Designing a minibinder against Helicobacter MinC

The target is a Helicobacter protein containing the C-terminal domain of the septum formation inhibitor MinC.

Target sequence: MLEARQKNLRAFVISQGNQEEIIKYIEQNHILLRSFLLIFSAGLLNEEIKQLLCQKELNFVEENPNNPLKISNSKTNTNAIEEIRIDNTSKAQETKQETYKTKIISRTIRSGEEIISLGDLSVFGQVNSGAFLQSEGNLQIFGASMGDILCNGEYLILNAFEGGNVIFGGEIIEREKLLDKKAKKIYKKDEKIIIEEL

The site combines a helical stretch, rich in hydrophobic and amide side chains, with strands and loops that mix hydrophobic and charged residues. The binder is a helical protein of 88 residues.

Starting binder: GRYRRRVRRAFRQVRRLVRRLFRRHGKRIPREVVRRVRKAYRLVRDNPGSAMRAIGLAMAVLYRALSKVLPDDGIAEQLIRIANDFNQ

Computed backbone of the complex, before any changes:
Amino acid sequence: MLEARQKNLRAFVISQGNQEEIIKYIEQNHILLRSFLLIFSAGLLNEEIKQLLCQKELNFVEENPNNPLKISNSKTNTNAIEEIRIDNTSKAQETKQETYKTKIISRTIRSGEEIISLGDLSVFGQVNSGAFLQSEGNLQIFGASMGDILCNGEYLILNAFEGGNVIFGGEIIEREKLLDKKAKKIYKKDEKIIIEEL
Amino acid sequence: GRYRRRVRRAFRQVRRLVRRLFRRHGKRIPREVVRRVRKAYRLVRDNPGSAMRAIGLAMAVLYRALSKVLPDDGIAEQLIRIANDFNQ
């Protein structure tokens, strides 16, 4: 059954650049760019760039030259957000959440691997130093964790923290609070990050 | 060392950006933002072997902190400029 709904979203416009410049920009900034819909002017995308965007699980479109988007300049006193708004300002619709499949990995995640989940992520294995994990949902790591972790869900479970950078809810978690090697549940309560031994 | 000067230079630009953003909107800089800038600085300083990922993580953290309390008027774009300069 079809469901359709008008929504507002944030966009990041890429209006010029050669292939090398665009690839470098994406590789350097993909973590932050995941917060946006990327809009590429016509003619900028090719298959290599599209493959990288998909690999980094970025949301993108190419502007249709026959129906260009009206994108106002930032900083003008016109209500610039209004010109790229898709939603008719209904705020009641902003409370709905999309559901994504849980990604489950039952192996060691090796150095250099990047695992990204738009939903929950469960890792039944070790996360090696040099690996990067990002979950927009809840994240559970049952093996030793030495990689970099970014969790934007409601909670993060680390059974055996051994190293790496941990970002939860937009906060960098101090390693000293994780080094006792006890299993931890990290979550937000009353706008504060709580680290609870399990 | 040369890396630490690079990090200090990038974070001078971050602090300048933060002051400009809050002044533009007539607001004082919250203590929470100051703390997050400091934590972001330490993240990059302490990870020279993975500098590109570290600066990317730092900018994502700063974007989330700033966008909570300011209108999102080019914040990400300006943070990315600083990160790209750092990565050159």
């Amino acid at each position: 059954m079809l469901e359709a709904r008008q929504k507002n979203l944030r966009a990041f416009v890429i209006s010029q650049g050669n292939q090398e410049e665009i690839i470098k920009y994406i590789e350097q900034n993909h973590i932050l760019l995941r917060s946006f819909l990327l809009i590429f002017s016509a003619g900028l995308l090719n298959e290599e760039i599209k493959q990288l965007l998909c690999q980094k699980e970025l949301n993108f479109v190419e502007e249709n030259p026959n129906n260009p988007l009206k994108i106002s300049n930032s900083k003008t006193n016109t209500n610039a957000i209004e010109e790229i708004r898709i939603d008719n300002t209904s705020k009641a619709q902003e409370t709905k959440q999309e559901t994504y499949k849980t990604k489950i990995i039952s192996r060691t995640i090796r150095s250099g691997e990047e695992i990204i989940s738009l939903g929950d992520l469960s890792v039944f294995g070790q996360v090696n130093s040099g690996a990067f994990l990002q979950s927009e949902g809840n994240l559970q790591i049952f093996g030793a964790s030495m990689g970099d972790i970014l969790c934007n869900g409601e909670y993060l479970i680390l059974n055996a923290f051994e190293g790496g950078n941990v970002i939860f809810g937009g906060e960098i978690i101090e390693r000293e609070k994780l080094l006792d090697k006890k299993a931890k549940k990290i979550y937000k309560k009353d706008e504060k990050i709580i680290i609870e031994e399990l | 060392g040369r890396y630490r000067r690079r990090v200090r230079r990038a974070f001078r630009q971050v602090r300048r950006l933060v002051r400009r953003l809050f002044r533009r909107h007539g607001k004082r800089i919250p203590r929470e933002v100051v703390r997050r800038v400091r934590k972001a600085y330490r993240l990059v300083r302490d990870n020279p072997g993975s500098a590109m990922r570290a600066i990317g993580l730092a900018m994502a953290v700063l974007y989330r902190a700033l966008s909570k309390v300011l209108p999102d008027d080019g914040i990400a774009e300006q943070l990315i400029r600083i990160a790209n300069d750092f990565n050159q």

All structures and binding effects described here are computed predictions, not measurements. Each candidate makes replacements in the working design, the best binder so far, and is compared with it.

Does changing Arg36 to Lys and Arg64 to Leu make a better binder than the starting design?

Prediction: No, a far poorer one. Binder Arg36 forms a salt bridge with target Glu171, and binder Arg64 rests against target Gly170. The candidate cannot be placed reliably on the target, and neither replacement can be singled out as the cause.

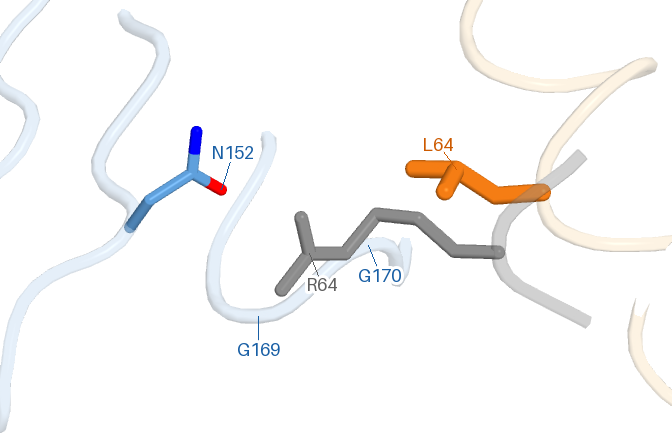
Arg64 to Leu near target Asn152, Gly169 and Gly170, with the old side chain gray, the new one orange and target residues blue. Only one of the repeated predictions is pictured each time, with dashes for its possible hydrogen bonds; the text goes by what most predictions agree on, which may be fewer bonds.

How does changing Asn47 to His and Asp72 to Ala affect binding strength?

Prediction: Computed strength falls sharply. Binder His47 keeps the hydrogen bond to target Asn165, while binder Ala72 still touches target Arg10 but loses the salt bridge. That lost charge pairing is a plausible cause, though it is not tested alone.

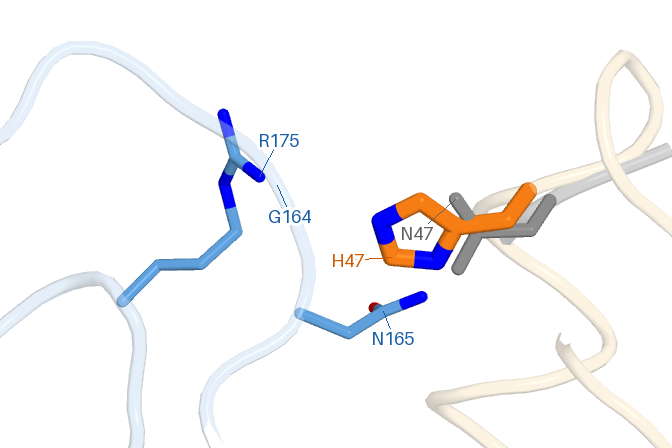
Asn47 to His near target Gly164, Asn165 and Arg175.

Is the Glu32 to Lys candidate at least as good as the working design?

Prediction: Yes, it surpasses it. Binder Glu32 in helix 2 sits close to target Glu171, another negative charge. Lysine makes no lasting contact, so the gain probably comes from relieving repulsion. Lys32 is carried forward.

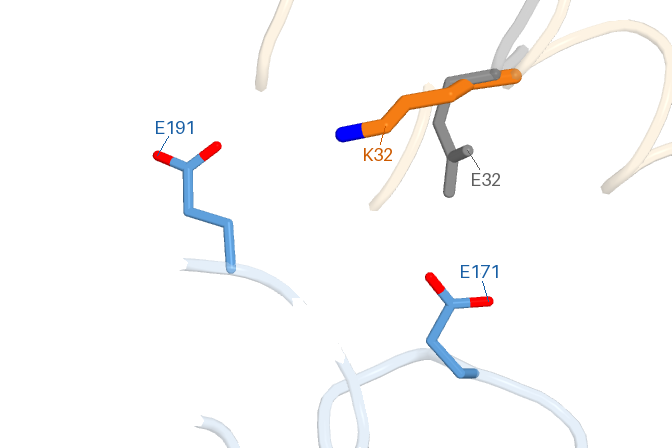
Glu32 to Lys near target Glu171 and Glu191.

True or false: would Arg53 to Ala outperform the working design?

Prediction: False, it does far worse. From helix 3, binder Arg53 forms salt bridges with target Glu114 and Asp148 and lies against target Phe132. Alanine has neither the charge nor the reach, which may explain why no dependable bound arrangement emerges.

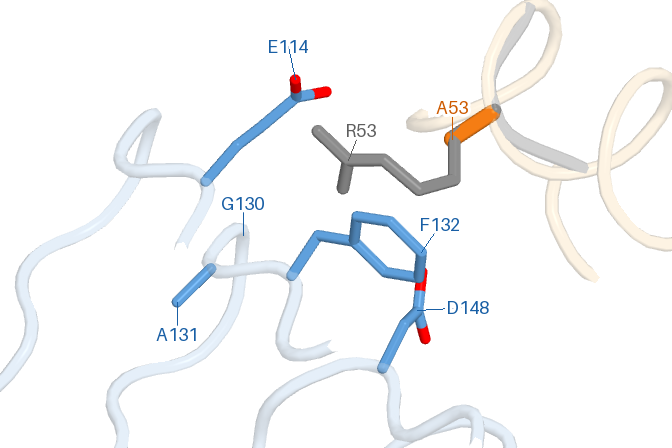
Arg53 to Ala, overlaid on the earlier pose, near target Glu114, Phe132 and Asp148.

Does Asn84 to Thr weaken or strengthen the association?

Prediction: It greatly weakens the modelled association. Binder Asn84 in helix 4 hydrogen-bonds to target Asn29, and with threonine the binder's placement is uncertain. The shorter, branched side chain may be unable to reproduce that bond.

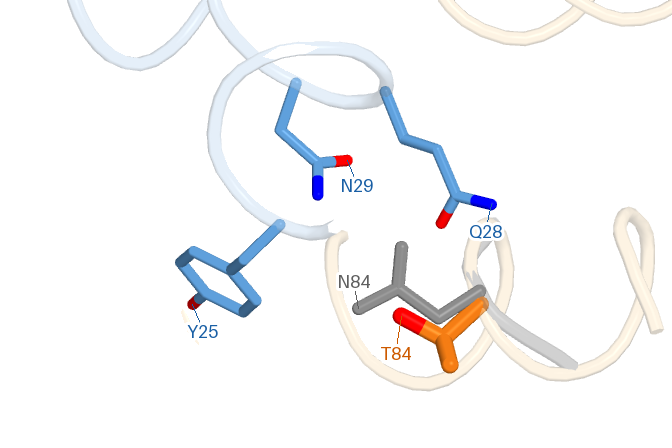
Asn84 to Thr, overlaid on the earlier pose, near target Tyr25, Gln28 and Asn29.

Does Ala76 to Leu give a better binder than the working design?

Prediction: No, a much poorer one. Binder Ala76 in helix 4 sits against target Phe36, and the leucine version finds no convincing fit. The space is probably too tight for a larger side chain, even a hydrophobic one.

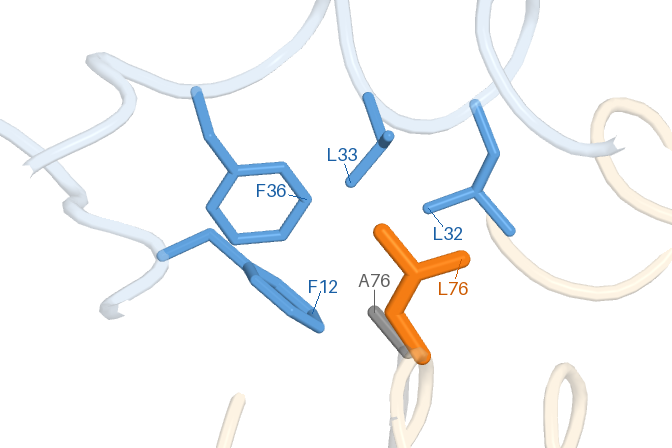
Ala76 to Leu, overlaid on the earlier pose, near target Phe12, Leu32 and Phe36.

What do Leu43 to Trp and Met59 to Ile together do to binding strength?

Prediction: Expected strength drops steeply. Binder Leu43 contacts target Asn165 and Ile172, while binder Met59 only grazes target Leu32. The new complex is too uncertain to interpret. Tryptophan may crowd the interface, but either replacement could be responsible.

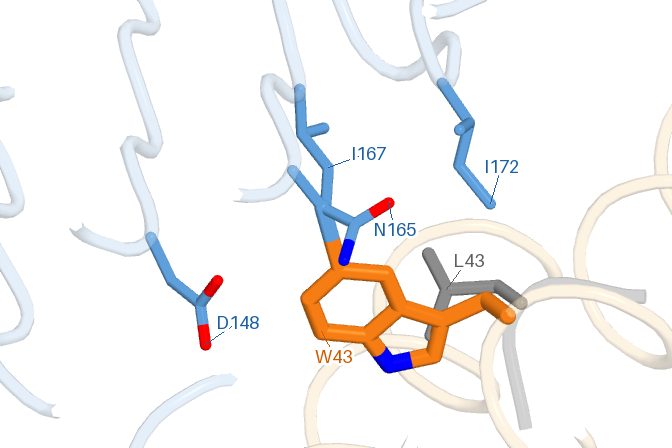
Leu43 to Trp near target Asn165, Ile167 and Ile172.

Does Ala76 to Glu clear the bar set by the working design?

Prediction: No, it falls far short. Alanine's contact with target Phe36 gives way to an ill-defined complex. Glutamate brings bulk and charge to a hydrophobic spot, and together with the leucine result this suggests a size limit.

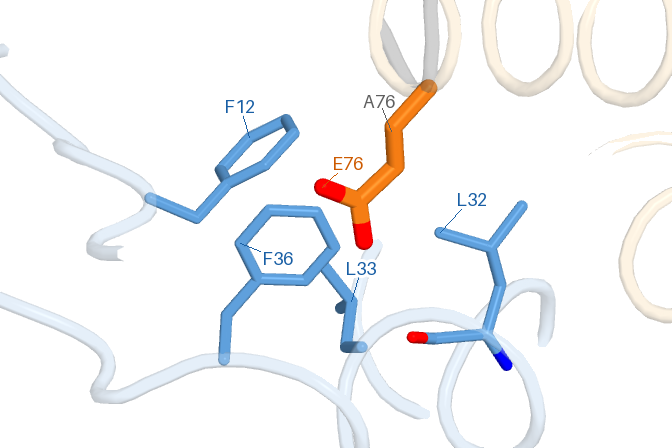
Ala76 to Glu, overlaid on the earlier pose, near target Phe12, Leu32 and Phe36.

Is it true that Gly56 to Gln would outperform the working design?

Prediction: True, by a wide margin. Binder Gly56 in helix 3 hardly reaches target Ile31. Glutamine hydrogen-bonds to the backbone of target Glu27, Gln28, His30 and Ile31 and nestles against Gln28, Asn29 and Ile31. Its amide, both donor and acceptor, appears to satisfy exposed backbone groups while filling a gap. Binder Ala76 also gains contact with target Leu32. Gln56 is carried forward.

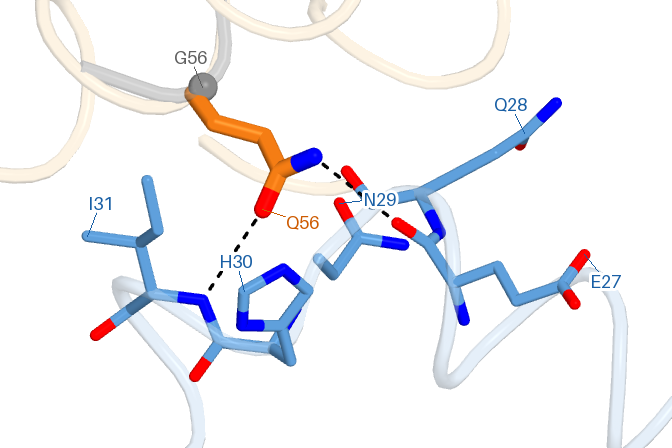
Gly56 to Gln near target Glu27 through Ile31.

Does Asn87 to Leu loosen or tighten the association?

Prediction: Neither, as computed binding is about the same. Both side chains lean on target Gln28 from helix 4, so this contact seems not to need an amide. Binder Gln56 loses its bond to the backbone of target His30. Asn87 stays.

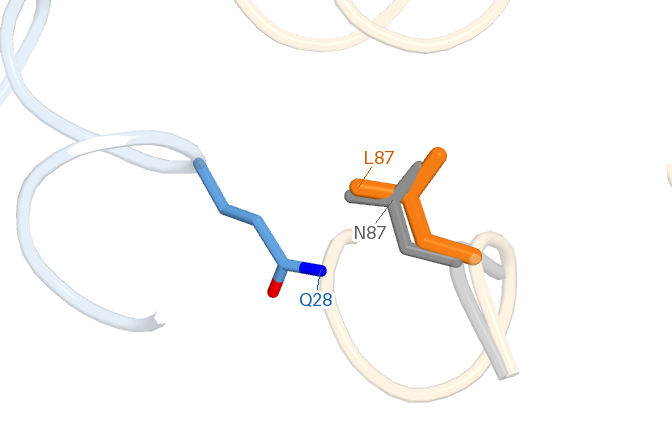
Asn87 to Leu near target Gln28.

Is the Arg53 to Asn version a better binder than the working design?

Prediction: No, it is far poorer. Arginine pairs with target Glu114 and Asp148, touches Phe132 and hydrogen-bonds to the backbone of Gly130. Asparagine holds no steady contact, probably because it is short and neutral. Binder Leu57 also loses touch with target Phe132.

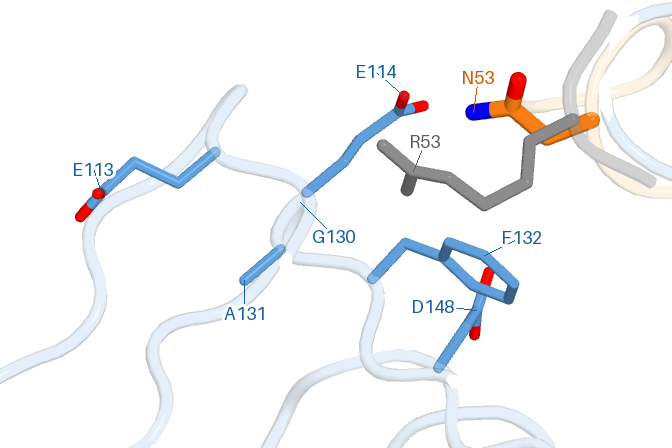
Arg53 to Asn near target Glu114, Gly130, Phe132 and Asp148.

What is the impact of Tyr63 to Glu on binding strength?

Prediction: Modelled strength is essentially unaffected. Binder Tyr63 in helix 3 hydrogen-bonds to target Arg10 and contacts Leu32 and Phe36. Glutamate keeps Leu32 and forms a salt bridge with Arg10, which may offset losing Phe36. Tyr63 stays.

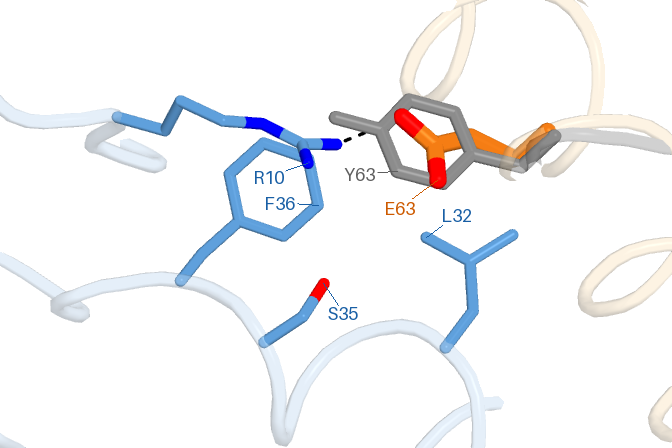
Tyr63 to Glu near target Arg10, Leu32 and Phe36.

Does a candidate with Arg53 to Ile and Asn87 to Ile at least match the working design?

Prediction: No, it falls far below. It has no trustworthy placement, so the fate of binder position 87's contact with target Gln28 is unknown. The other results at binder position 53 point to the lost arginine salt bridges, though this pair cannot isolate the cause.

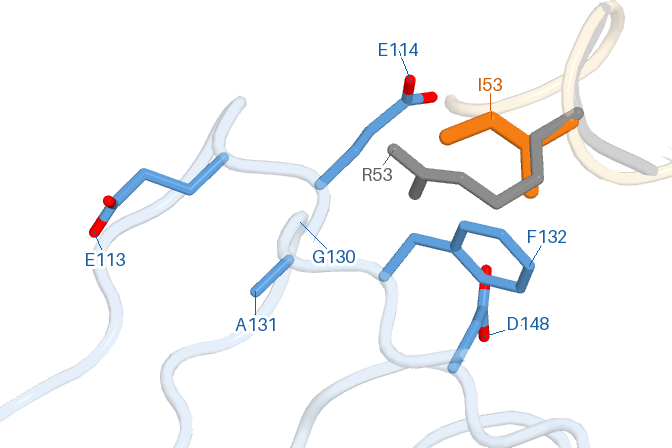
Arg53 to Ile, overlaid on the earlier pose, near target Glu114, Phe132 and Asp148.

True or false: would Tyr63 to Trp with Asn84 to Leu beat the working design?

Prediction: False, it trails badly. The original residues hydrogen-bond to target Arg10 and Asn29, respectively, and the candidate has no clear bound position. Leucine's side chain cannot hydrogen-bond and tryptophan adds bulk, so either could contribute.

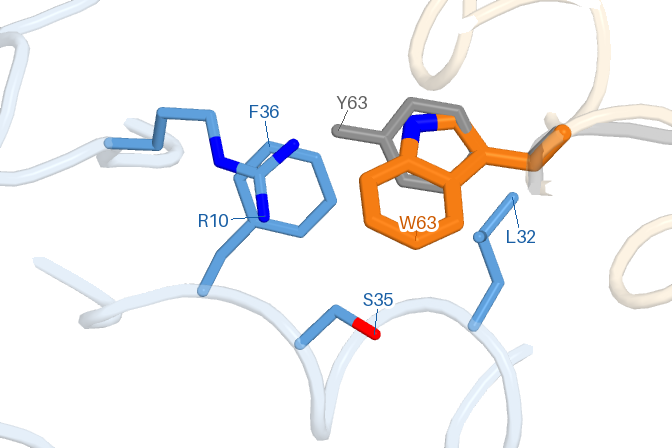
Tyr63 to Trp, overlaid on the earlier pose, near target Arg10, Leu32 and Phe36.

Does Glu77 to Arg weaken or strengthen the association?

Prediction: It is expected to weaken it severely. Binder Glu77 in helix 4 lies against target Phe12, and with arginine the binding arrangement is unresolved. That contact alone does not explain so large a loss.

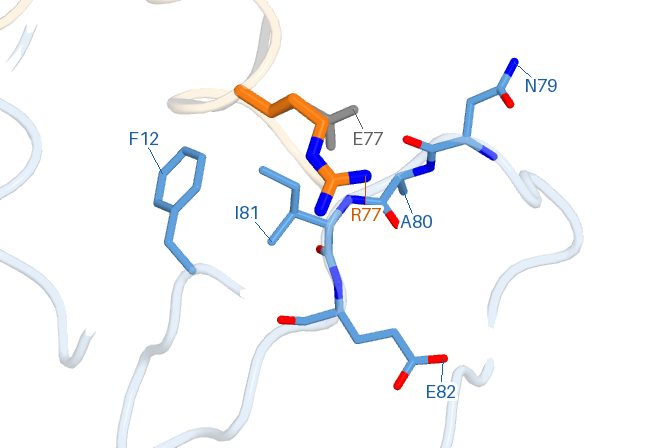
Glu77 to Arg, overlaid on the earlier pose, near target Phe12 and Asn79 through Glu82.

With Gln56 now in the binder, does Arg53 to Ala improve on the working design?

Prediction: No, it is again far poorer. The binder shifts, and Ala53 meets target Ile167 and Ile172 in place of arginine's acidic partners. Binder Val61 loses target Ile172, and binder Arg64 leaves target Gly169 and Lys188. Gln56 apparently cannot make up for the missing arginine.

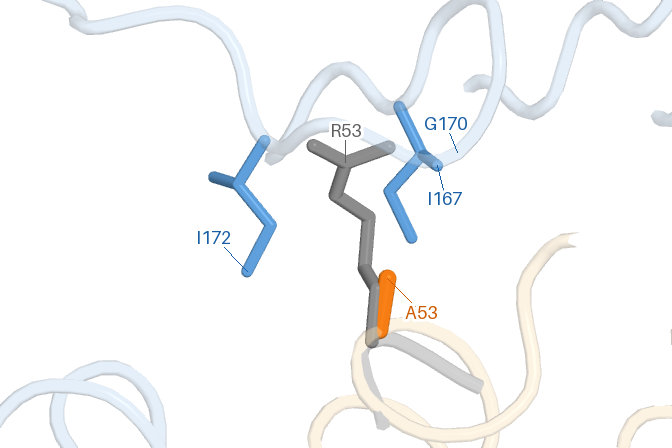
Arg53 to Ala, with the old binder overlaid on the new pose, near target Ile167, Gly170 and Ile172.

How do Ile80 to Val and Arg81 to Leu affect binding strength?

Prediction: Computed strength hardly changes. In helix 4, binder Val80 keeps isoleucine's contacts with target Phe12, Tyr25 and Asn29 but loses Leu32 and Leu33. Binder Glu77 parts from target Phe12, and binder position 81 has no stable contact either way. The remaining packing seems sufficient, but neither replacement is kept.

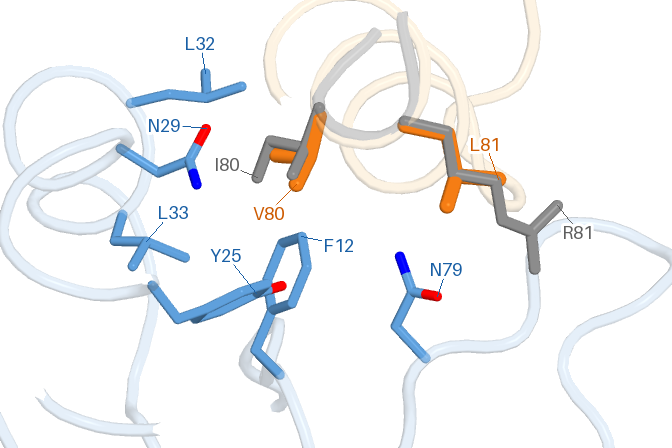
Ile80 to Val and Arg81 to Leu near target Phe12, Tyr25, Asn29, Leu32 and Leu33.

Does a candidate with Arg36 to Ala and Ala60 to Tyr measure up to the working design?

Prediction: Yes, and exceeds it. Binder Ala60 in helix 3 only brushes target Ile31 and Leu32, whereas tyrosine settles against both, reaches Leu150 and hydrogen-bonds to Asn152. Binder Ala36 gives up the salt bridge to target Glu171. Binder Lys39 gains contact with target Ile172, and binder Arg64 moves away from target Gly169 and the like-charged Lys188. Tyrosine's ring and hydroxyl plausibly suit this mixed surface, but neither replacement is tested alone. Both are kept.

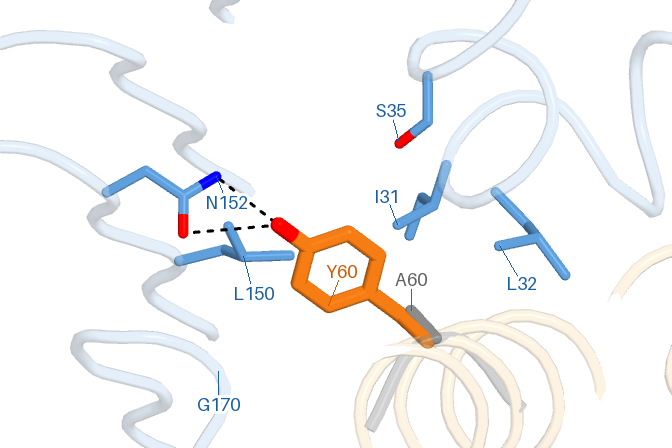
Ala60 to Tyr near target Ile31, Leu32, Leu150 and Asn152.

The best design overall combines Glu32 to Lys, Arg36 to Ala, Gly56 to Gln and Ala60 to Tyr. It is predicted to bind far better than the start, with a confidently modelled interface.

Final binder: GRYRRRVRRAFRQVRRLVRRLFRRHGKRIPRKVVRAVRKAYRLVRDNPGSAMRAIQLAMYVLYRALSKVLPDDGIAEQLIRIANDFNQ

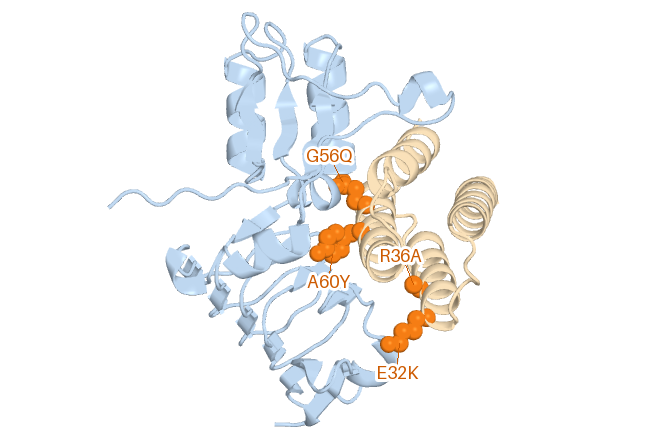
The final complex, with the target pale blue, the binder pale orange and side chains that differ from the start as orange spheres.

The predictions favor an interface carried mainly by binder helices 3 and 4. Helix 3 does best with arginine at 53 for target Glu114 and Asp148, glutamine at 56 for the backbone around target Gln28, and probably tyrosine at 60 for target Ile31, Leu32, Leu150 and Asn152. Helix 4 does best with a small residue at 76, glutamate at 77, a branched hydrophobic residue at 80 and asparagine at 84 for target Asn29.

Binder Leu43, Arg64 and Asp72 are sensible to retain, though the evidence comes only from paired replacements. There is latitude for glutamate at binder position 63 and leucine at 87. The predictions argue against a negative charge at 32, shorter neutral residues at 53, bulk at 76 and arginine at 77.